A single tryptophan sits on a helix of this target, a GNAT family acetyltransferase from Bacillota, in a site assembled from helices, loops and strands. The binder is a nanobody. None of these designs has been made or assayed, so every structure and outcome is computed.

Target sequence: MEIYEVEKRTAQLLTSLLDIWEGSVRATHHFLSDAEIDRIREYVPQALTGVKHLIVAKNDRGEPVAFMGTDLDEQGDPYPLLYMKLM

Starting nanobody: QVQLQQSGGGLVQAGGSLRLSCAASGRTSGIIVIGWFRQAPGKEREFVGGIILAIDLPTYADSVRGRFTISRDDAKATVYLQMNSLKPEDTAVYYCATEHNLIYFDRPESYRIWGQGTQVTVSS

Modelled complex:
């Protein structure tokens, strides 16, 4: 398992992370309808692009399996904004 | 810093209605979700509903769907919980909370900033 900060948020990476996001949400947010998930899905790439730091975990084959977006609070301390893992 | 000030609540008979308010102040930029939770005596805090502000998408727990409505007034930086057809089992302290992400927003532990709580009591 390797954990790294993304330097270049390529379209290929964002597509992989979006798939992780969707799989996690469908497994954990049963109260959301398919239509609601689709509405949120349209926003998720904007959120992934907008976080100050994007951290990705890769398995031994180099495939993304989790991510976290972080920002800074008013004290300058990092806190997670987005966190998803593949089930 | 962000603060959430709650208002509304009180005592109402079954079948009645109440509207709760959750006013945000301070540095409100970057808020993505406002969630509503409730806690009855001796029970854990449970998700009632929430709104994803960037896309104006309210969501609801099954126990309140069709009876509760979340709305917003951006000019006042306020989110509302309209509660209709109230039942005695809706009796609880209601909390609004906010978070900057979309991770497990139906879970209380996902939220960093909480309002002070508002008692709702529904008599039979």
């Amino acid at each position: 398992m390797e954990i790294y900060e993304v330097e270049k948020r390529t379209a290929q990476l964002l597509t992989s992370l979006l798939d992780i996001w969707e799989g996690s949400v469908r497994a954990t947010h049963h109260f959301l309808s398919d239509a609601e998930i689709d509405r949120i899905r349209e926003y998720v790439p904007q959120a992934l692009t907008g976080v100050k730091h994007l951290i990705v975990a890769k398995n031994d084959r180099g495939e993304p399996v989790a991510f976290m977006g972080t920002d800074l609070d008013e004290q300058g301390d990092p806190y997670p904004l987005l966190y998803m893992k593949l089930m | 810093q962000v603060q959430l000030q709650q208002s509304g609540g009180g005592l109402v008979q079954a079948g009645g209605s109440l509207r709760l308010s959750c006013a945000a102040s301070g540095r409100t930029s970057g808020i993505i979700v406002i969630g509503w939770f409730r806690q009855a005596p001796g029970k854990e805090r449970e998700f009632v509903g929430g709104i994803i502000l960037a896309i104006d998408l309210p969501t609801y727990a099954d126990s309140v769907r069709g009876r509760f409505t979340i709305s917003r007034d951006d000019a006042k930086a306020t989110v509302y919980l309209q509660m209709n057809s109230l039942k005695p089992e809706d009796t609880a302290v209601y909390y609004c909370a906010t978070e900057h992400n979309l991770i497990y927003f139906d879970r209380p532990e996902s939220y960093r900033i909480w309002g002070q709580g508002t008692q709702v009591t529904v008599s039979s």

Numbering runs sequentially along each chain, without an antibody scheme. Edited residues are the binder's, and the residues they contact are the target's. Each design is compared with the reference, the best so far.

## Design 1

A54 lies in CDR2 and I103 in CDR3; the starting model is too uncertain to assign them contacts. Is the effect of A54P+I103G on affinity enhancing, neutral or detrimental?

Prediction: Strongly enhancing, and this becomes the reference. P54 rests against Y43, while G103 only grazes H29, L81 and Y83. Proline may stiffen one loop and glycine relieve crowding at the other, but this design cannot separate them.

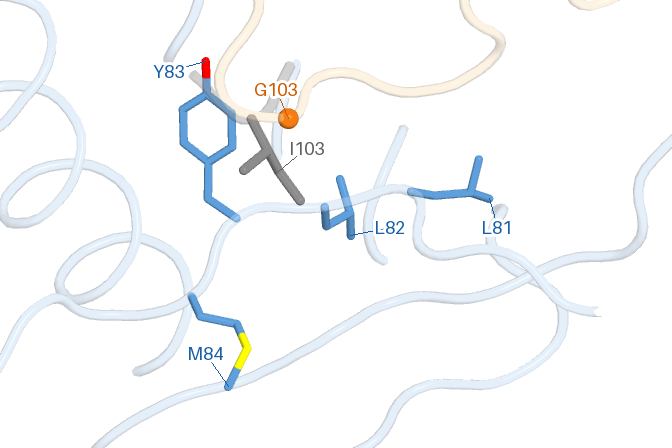
I103G near target L81, L82, Y83 and M84, with the old side chain gray, the new one orange and target residues blue. Each close-up shows one of several predicted models, with close polar atoms joined by dashes; the text counts only contacts that most of the models share.

## Design 2

S110, in CDR3, has no lasting target contact. Does S110A make a better binder?

Prediction: Yes, and it is kept. A110 makes no lasting contact either, so the effect is probably indirect. Binder L102 and Y104 gain hydrogen bonds to target W21 and K85, while binder I55 and R65 lose contacts.

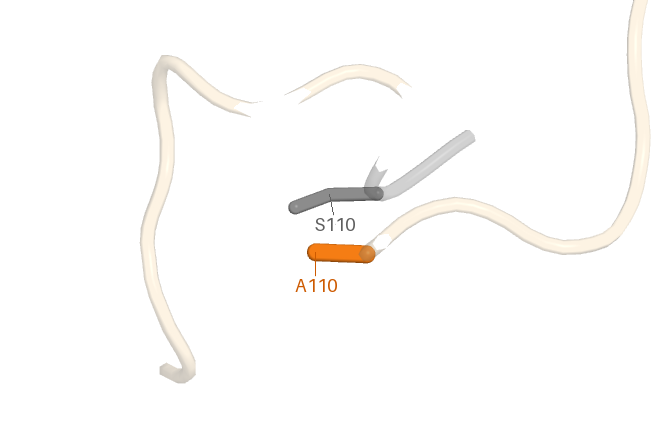
S110A, with no target residue close enough to draw.

## Design 3

T59, in CDR2, leans on L32. Does T59I give the target a stronger partner?

Prediction: Yes, a stronger partner, and the new reference. I59 still meets L32, and a fully nonpolar side chain plausibly suits that leucine better. Binder I55 regains target R39, and binder R65 recovers its salt bridge with target E36.

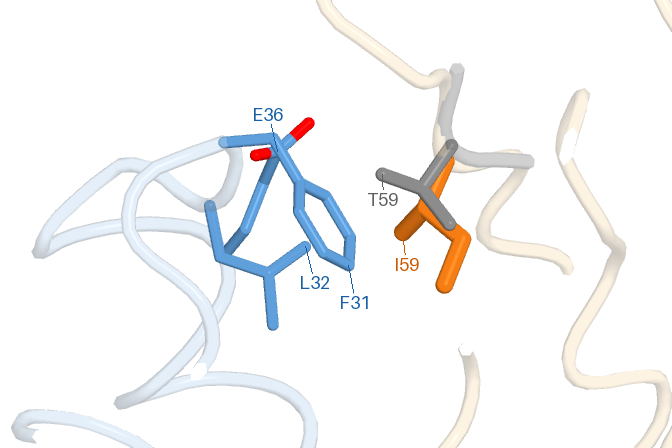
T59I beside target F31, L32 and E36.

## Design 4

F105, in CDR3, nestles against H29, L32 and I40, and its backbone hydrogen-bonds to H29. Is the F105M variant a stronger binder?

Prediction: No, it is weaker and is dropped. M105 keeps the hydrogen bond but loses the packing, and binder L102 loses contacts with target W21 and V44. A flexible chain apparently fills this space less well than the ring.

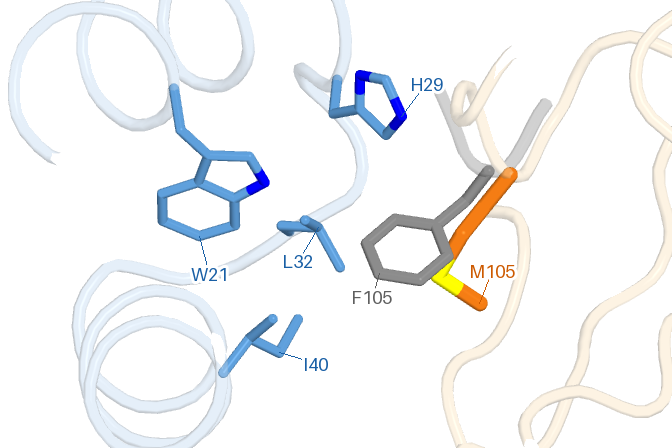
F105M among target W21, H29, L32 and I40.

## Design 5

P54 sits against Y43. How would you classify P54A: enhancing, neutral or detrimental?

Prediction: Strongly detrimental, so proline stays. A54 still touches Y43, leaving the drop unexplained by contacts. Proline's restraint on the CDR2 backbone may be what matters.

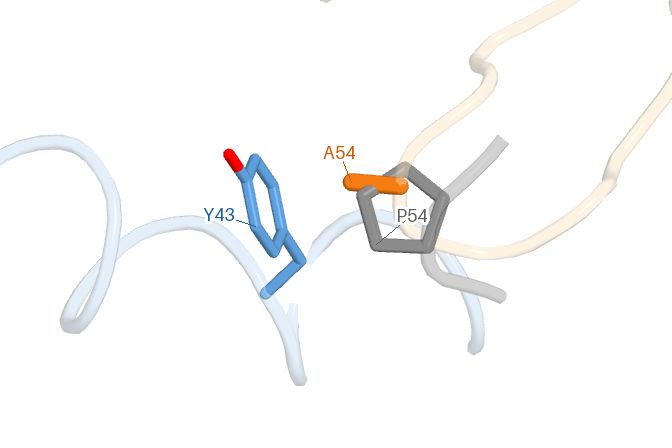
P54A next to target Y43.

## Design 6

G103 now just brushes L82, Y83 and M84. Does G103F improve the binder?

Prediction: No, it worsens it, and glycine stays. F103 reaches W21, V25 and M84, with a backbone hydrogen bond to H29, but binder L102 loses target I40 and V44. The ring seems to win its contacts by displacing a neighbor.

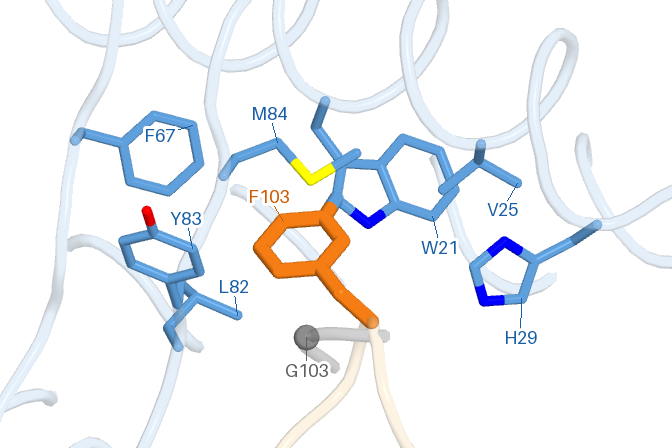
G103F amid target W21, V25, H29 and M84.

## Design 7

P54 contacts Y43. Would P54L give the target a stronger partner?

Prediction: No, a much weaker one, which is discarded. L54 meets Y43, but binder I55 loses that tyrosine and binder N101 loses its backbone bond to target L81. Since smaller and larger replacements both fare badly, proline's shape probably counts for more than bulk.

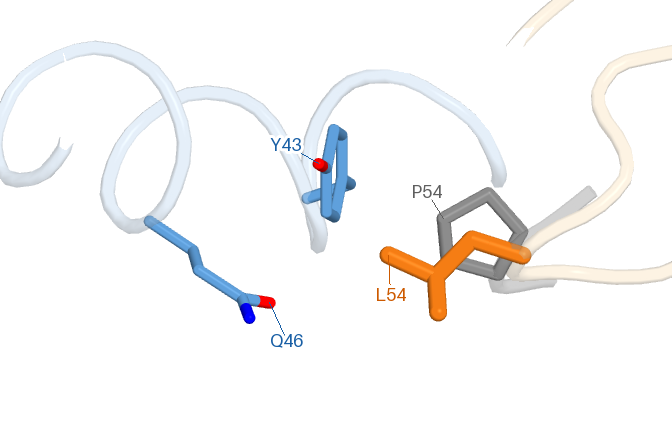
P54L near target Y43 and Q46.

## Design 8

G30, in CDR1, has no persistent contact, while L57, in CDR2, lies across E36, R39 and I40. Does the G30R+L57M variant bind more strongly?

Prediction: Yes, and both edits carry forward. R30 forms a salt bridge with D71, and M57 keeps leucine's partners. The new charge pair is a plausible cause, though neither edit is tried alone.

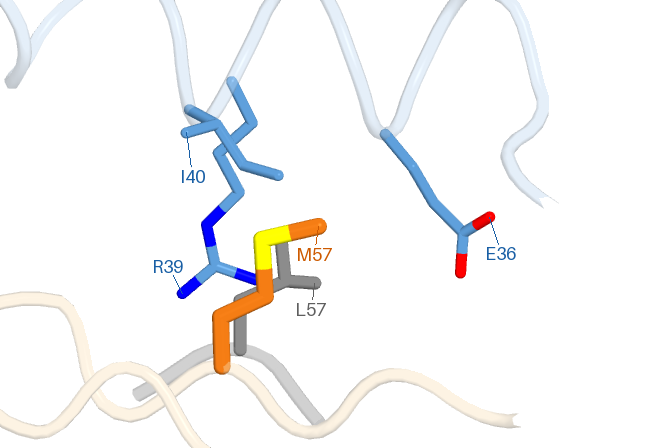
L57M against target E36, R39 and I40.

## Design 9

Y104, in CDR3, contacts H29, Y83 and M84 and hydrogen-bonds to S24 and the K85 backbone. Is Y104F enhancing, neutral or detrimental?

Prediction: Detrimental, so the reference stands. F104 retains Y83 and M84 and makes a backbone hydrogen bond to H29, but the bonds to S24 and K85 disappear. Losing the hydroxyl likely explains the cost.

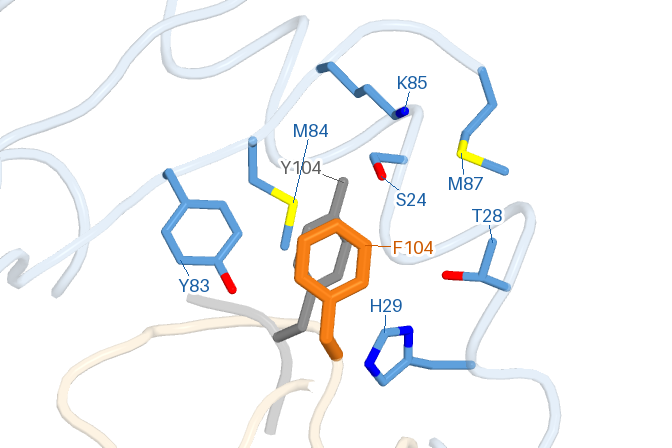
Y104F with target S24, H29, Y83, M84 and K85.

## Design 10

P58, in CDR2, skims E36, while F105 engages H29, L32 and I40. Does P58V+F105Y make a better binder?

Prediction: No, a far worse one, and neither edit is kept. The model finds no reliable placement. A looser CDR2 or a hydroxyl among nonpolar residues could be responsible.

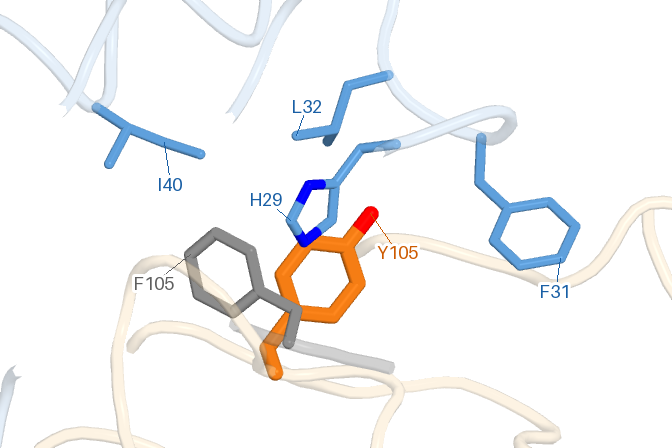
F105Y near target H29, F31, L32 and I40.

## Design 11

I55, in CDR2, fits against R39, I40 and Y43, its backbone hydrogen-bonding to R39. Could you check whether I55F gives the target a stronger partner?

Prediction: No, a far weaker one, so isoleucine stays. The binding position becomes uncertain, perhaps because the ring is too bulky for this stretch of helix.

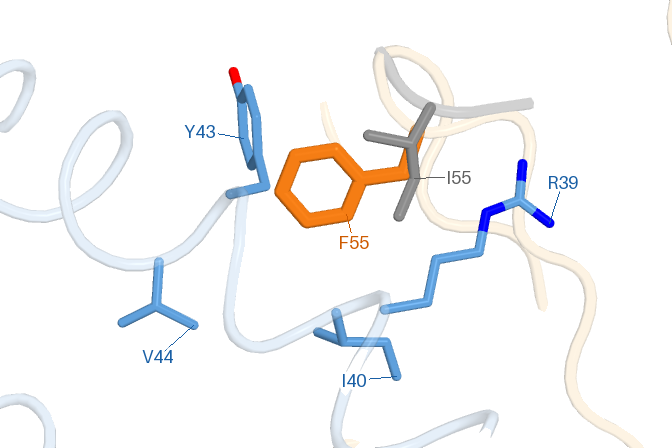
I55F overlaid on the reference's pose, with target R39, I40, Y43 and V44.

## Design 12

In CDR3, E99 hydrogen-bonds to Y79, H100 grazes L81 and R112 leans on Y79. Y104 contacts H29, Y83 and M84 and bonds to S24 and K85. Is the E99L+H100R+Y104F+R112Y variant a stronger binder?

Prediction: Yes, stronger, and all four edits enter the reference. R100 lies along Y79 and L81 and pairs backbones with L82, while L99 and Y112 have no lasting contacts. F104 behaves as in design 9, and binder R27 gains a salt bridge with target E74. Because Y104F alone is unfavorable, the other edits probably offset it, though none can be singled out.

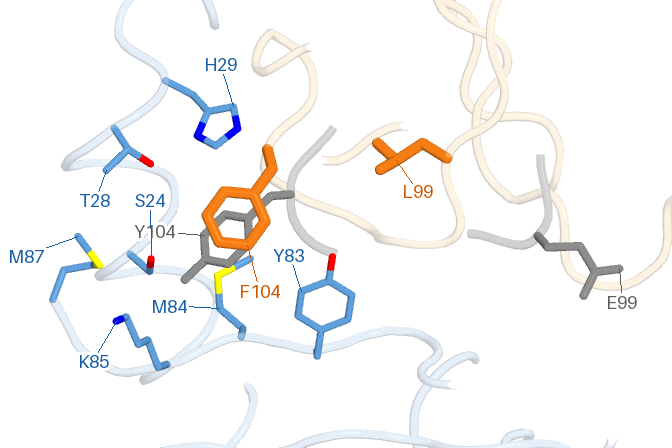
Y104F and E99L, with target S24, H29, Y83, M84 and K85.

## Design 13

G103 makes only glancing contact with H29 and M84. Would you class G103R as enhancing, neutral or detrimental?

Prediction: Strongly detrimental, and it is set aside. No dependable pose emerges. As with phenylalanine, a large side chain may crowd this position, and arginine adds a charge to accommodate.

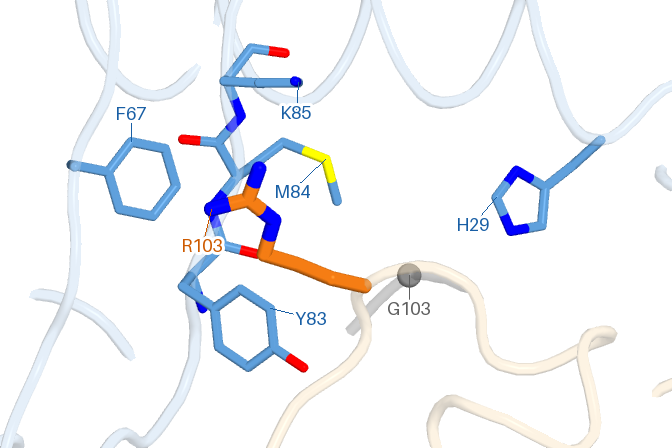
G103R overlaid on the reference's pose, near target H29, Y83, M84 and K85.

## Design 14

M57 spans E36, R39 and I40. Does M57E make this a better binder?

Prediction: No, a much worse one, so methionine stays. The complex cannot be modelled with confidence. Although R39 offers a positive charge, glutamate may be repelled by E36 and cover I40 poorly.

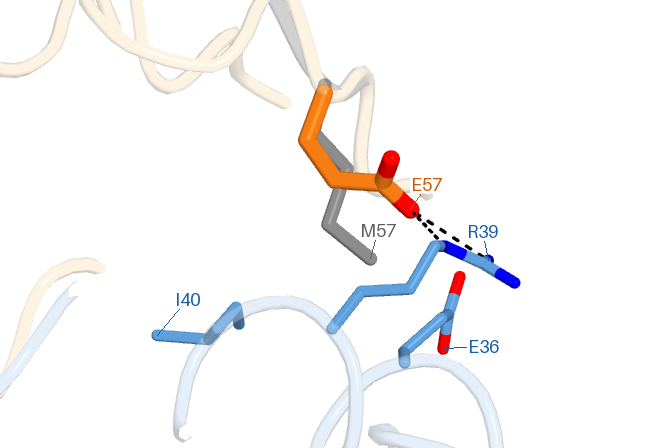
M57E beside target E36, R39 and I40.

## Design 15

I55 contacts I40 and Y43 and bonds through its backbone to R39; G103 brushes H29 and M84. Does I55M+G103A offer the target a stronger partner?

Prediction: No, a far weaker one, and the reference holds. M55 touches R39, I40 and Y43 without the hydrogen bond, and A103 meets M84. Binder R100 and N101 lose contacts with target L82 and Y83. Either edit might be shifting the loops.

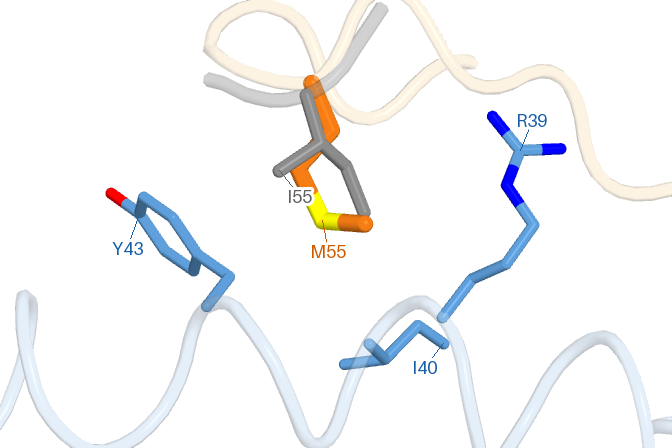
I55M against target R39, I40 and Y43.

## Design 16

I55 again starts against R39, I40 and Y43, and G103 near H29 and M84. Is the I55E+G103N variant a stronger binder?

Prediction: No, it is much weaker and is not kept. E55 retains the R39 bond and Y43 but loses I40 and approaches the like-charged E42. N103 bonds to S24 and touches V25 and M84, while binder R100, N101 and F104 lose strand contacts. Repulsion and crowding may both contribute.

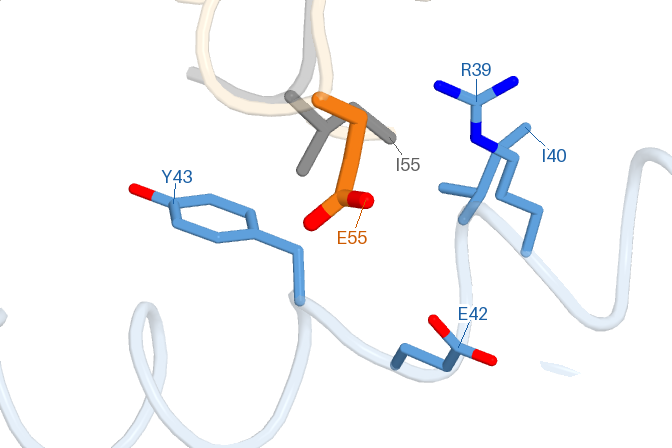
I55E among target R39, I40, E42 and Y43.

## What the target wants

Design 12 is the best overall, predicted to bind far better than the start, with a confidently modelled interface.

Final nanobody: QVQLQQSGGGLVQAGGSLRLSCAASGRTSRIIVIGWFRQAPGKEREFVGGIILPIDMPIYADSVRGRFTISRDDAKATVYLQMNSLKPEDTAVYYCATLRNLGFFDRPEAYYIWGQGTQVTVSS

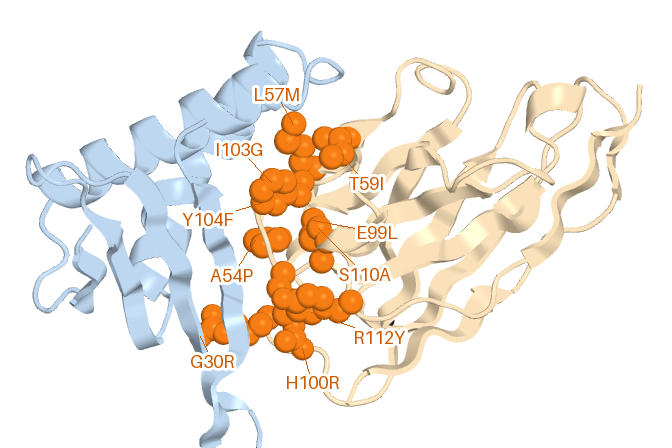
The whole final complex, target pale blue and binder pale orange, with side chains that differ from the start as orange spheres.

Along the target's helix from E36 to Y43, the predictions favor a CDR2 with proline at 54, isoleucine at 55 and a nonpolar chain such as methionine at 57. Isoleucine at 59 covers target L32.

In CDR3, the favored design sets R100 and N101 along target L81 to Y83, L102 against target W21, Y43 and V44, and F105 against target H29, L32 and I40. Glycine is preferred at 103. An aromatic ring at 104 meets target Y83 and M84, with tyrosine ahead in the only direct comparison. Binder R27, R30 and R65 pair with target E74, D71 and E36.

The predictions disfavor replacing P54, large side chains at 103, phenylalanine at 55, glutamate at 57 and methionine at 105. Above all, they warn against edits that win contacts for one residue while pulling its neighbors off the target.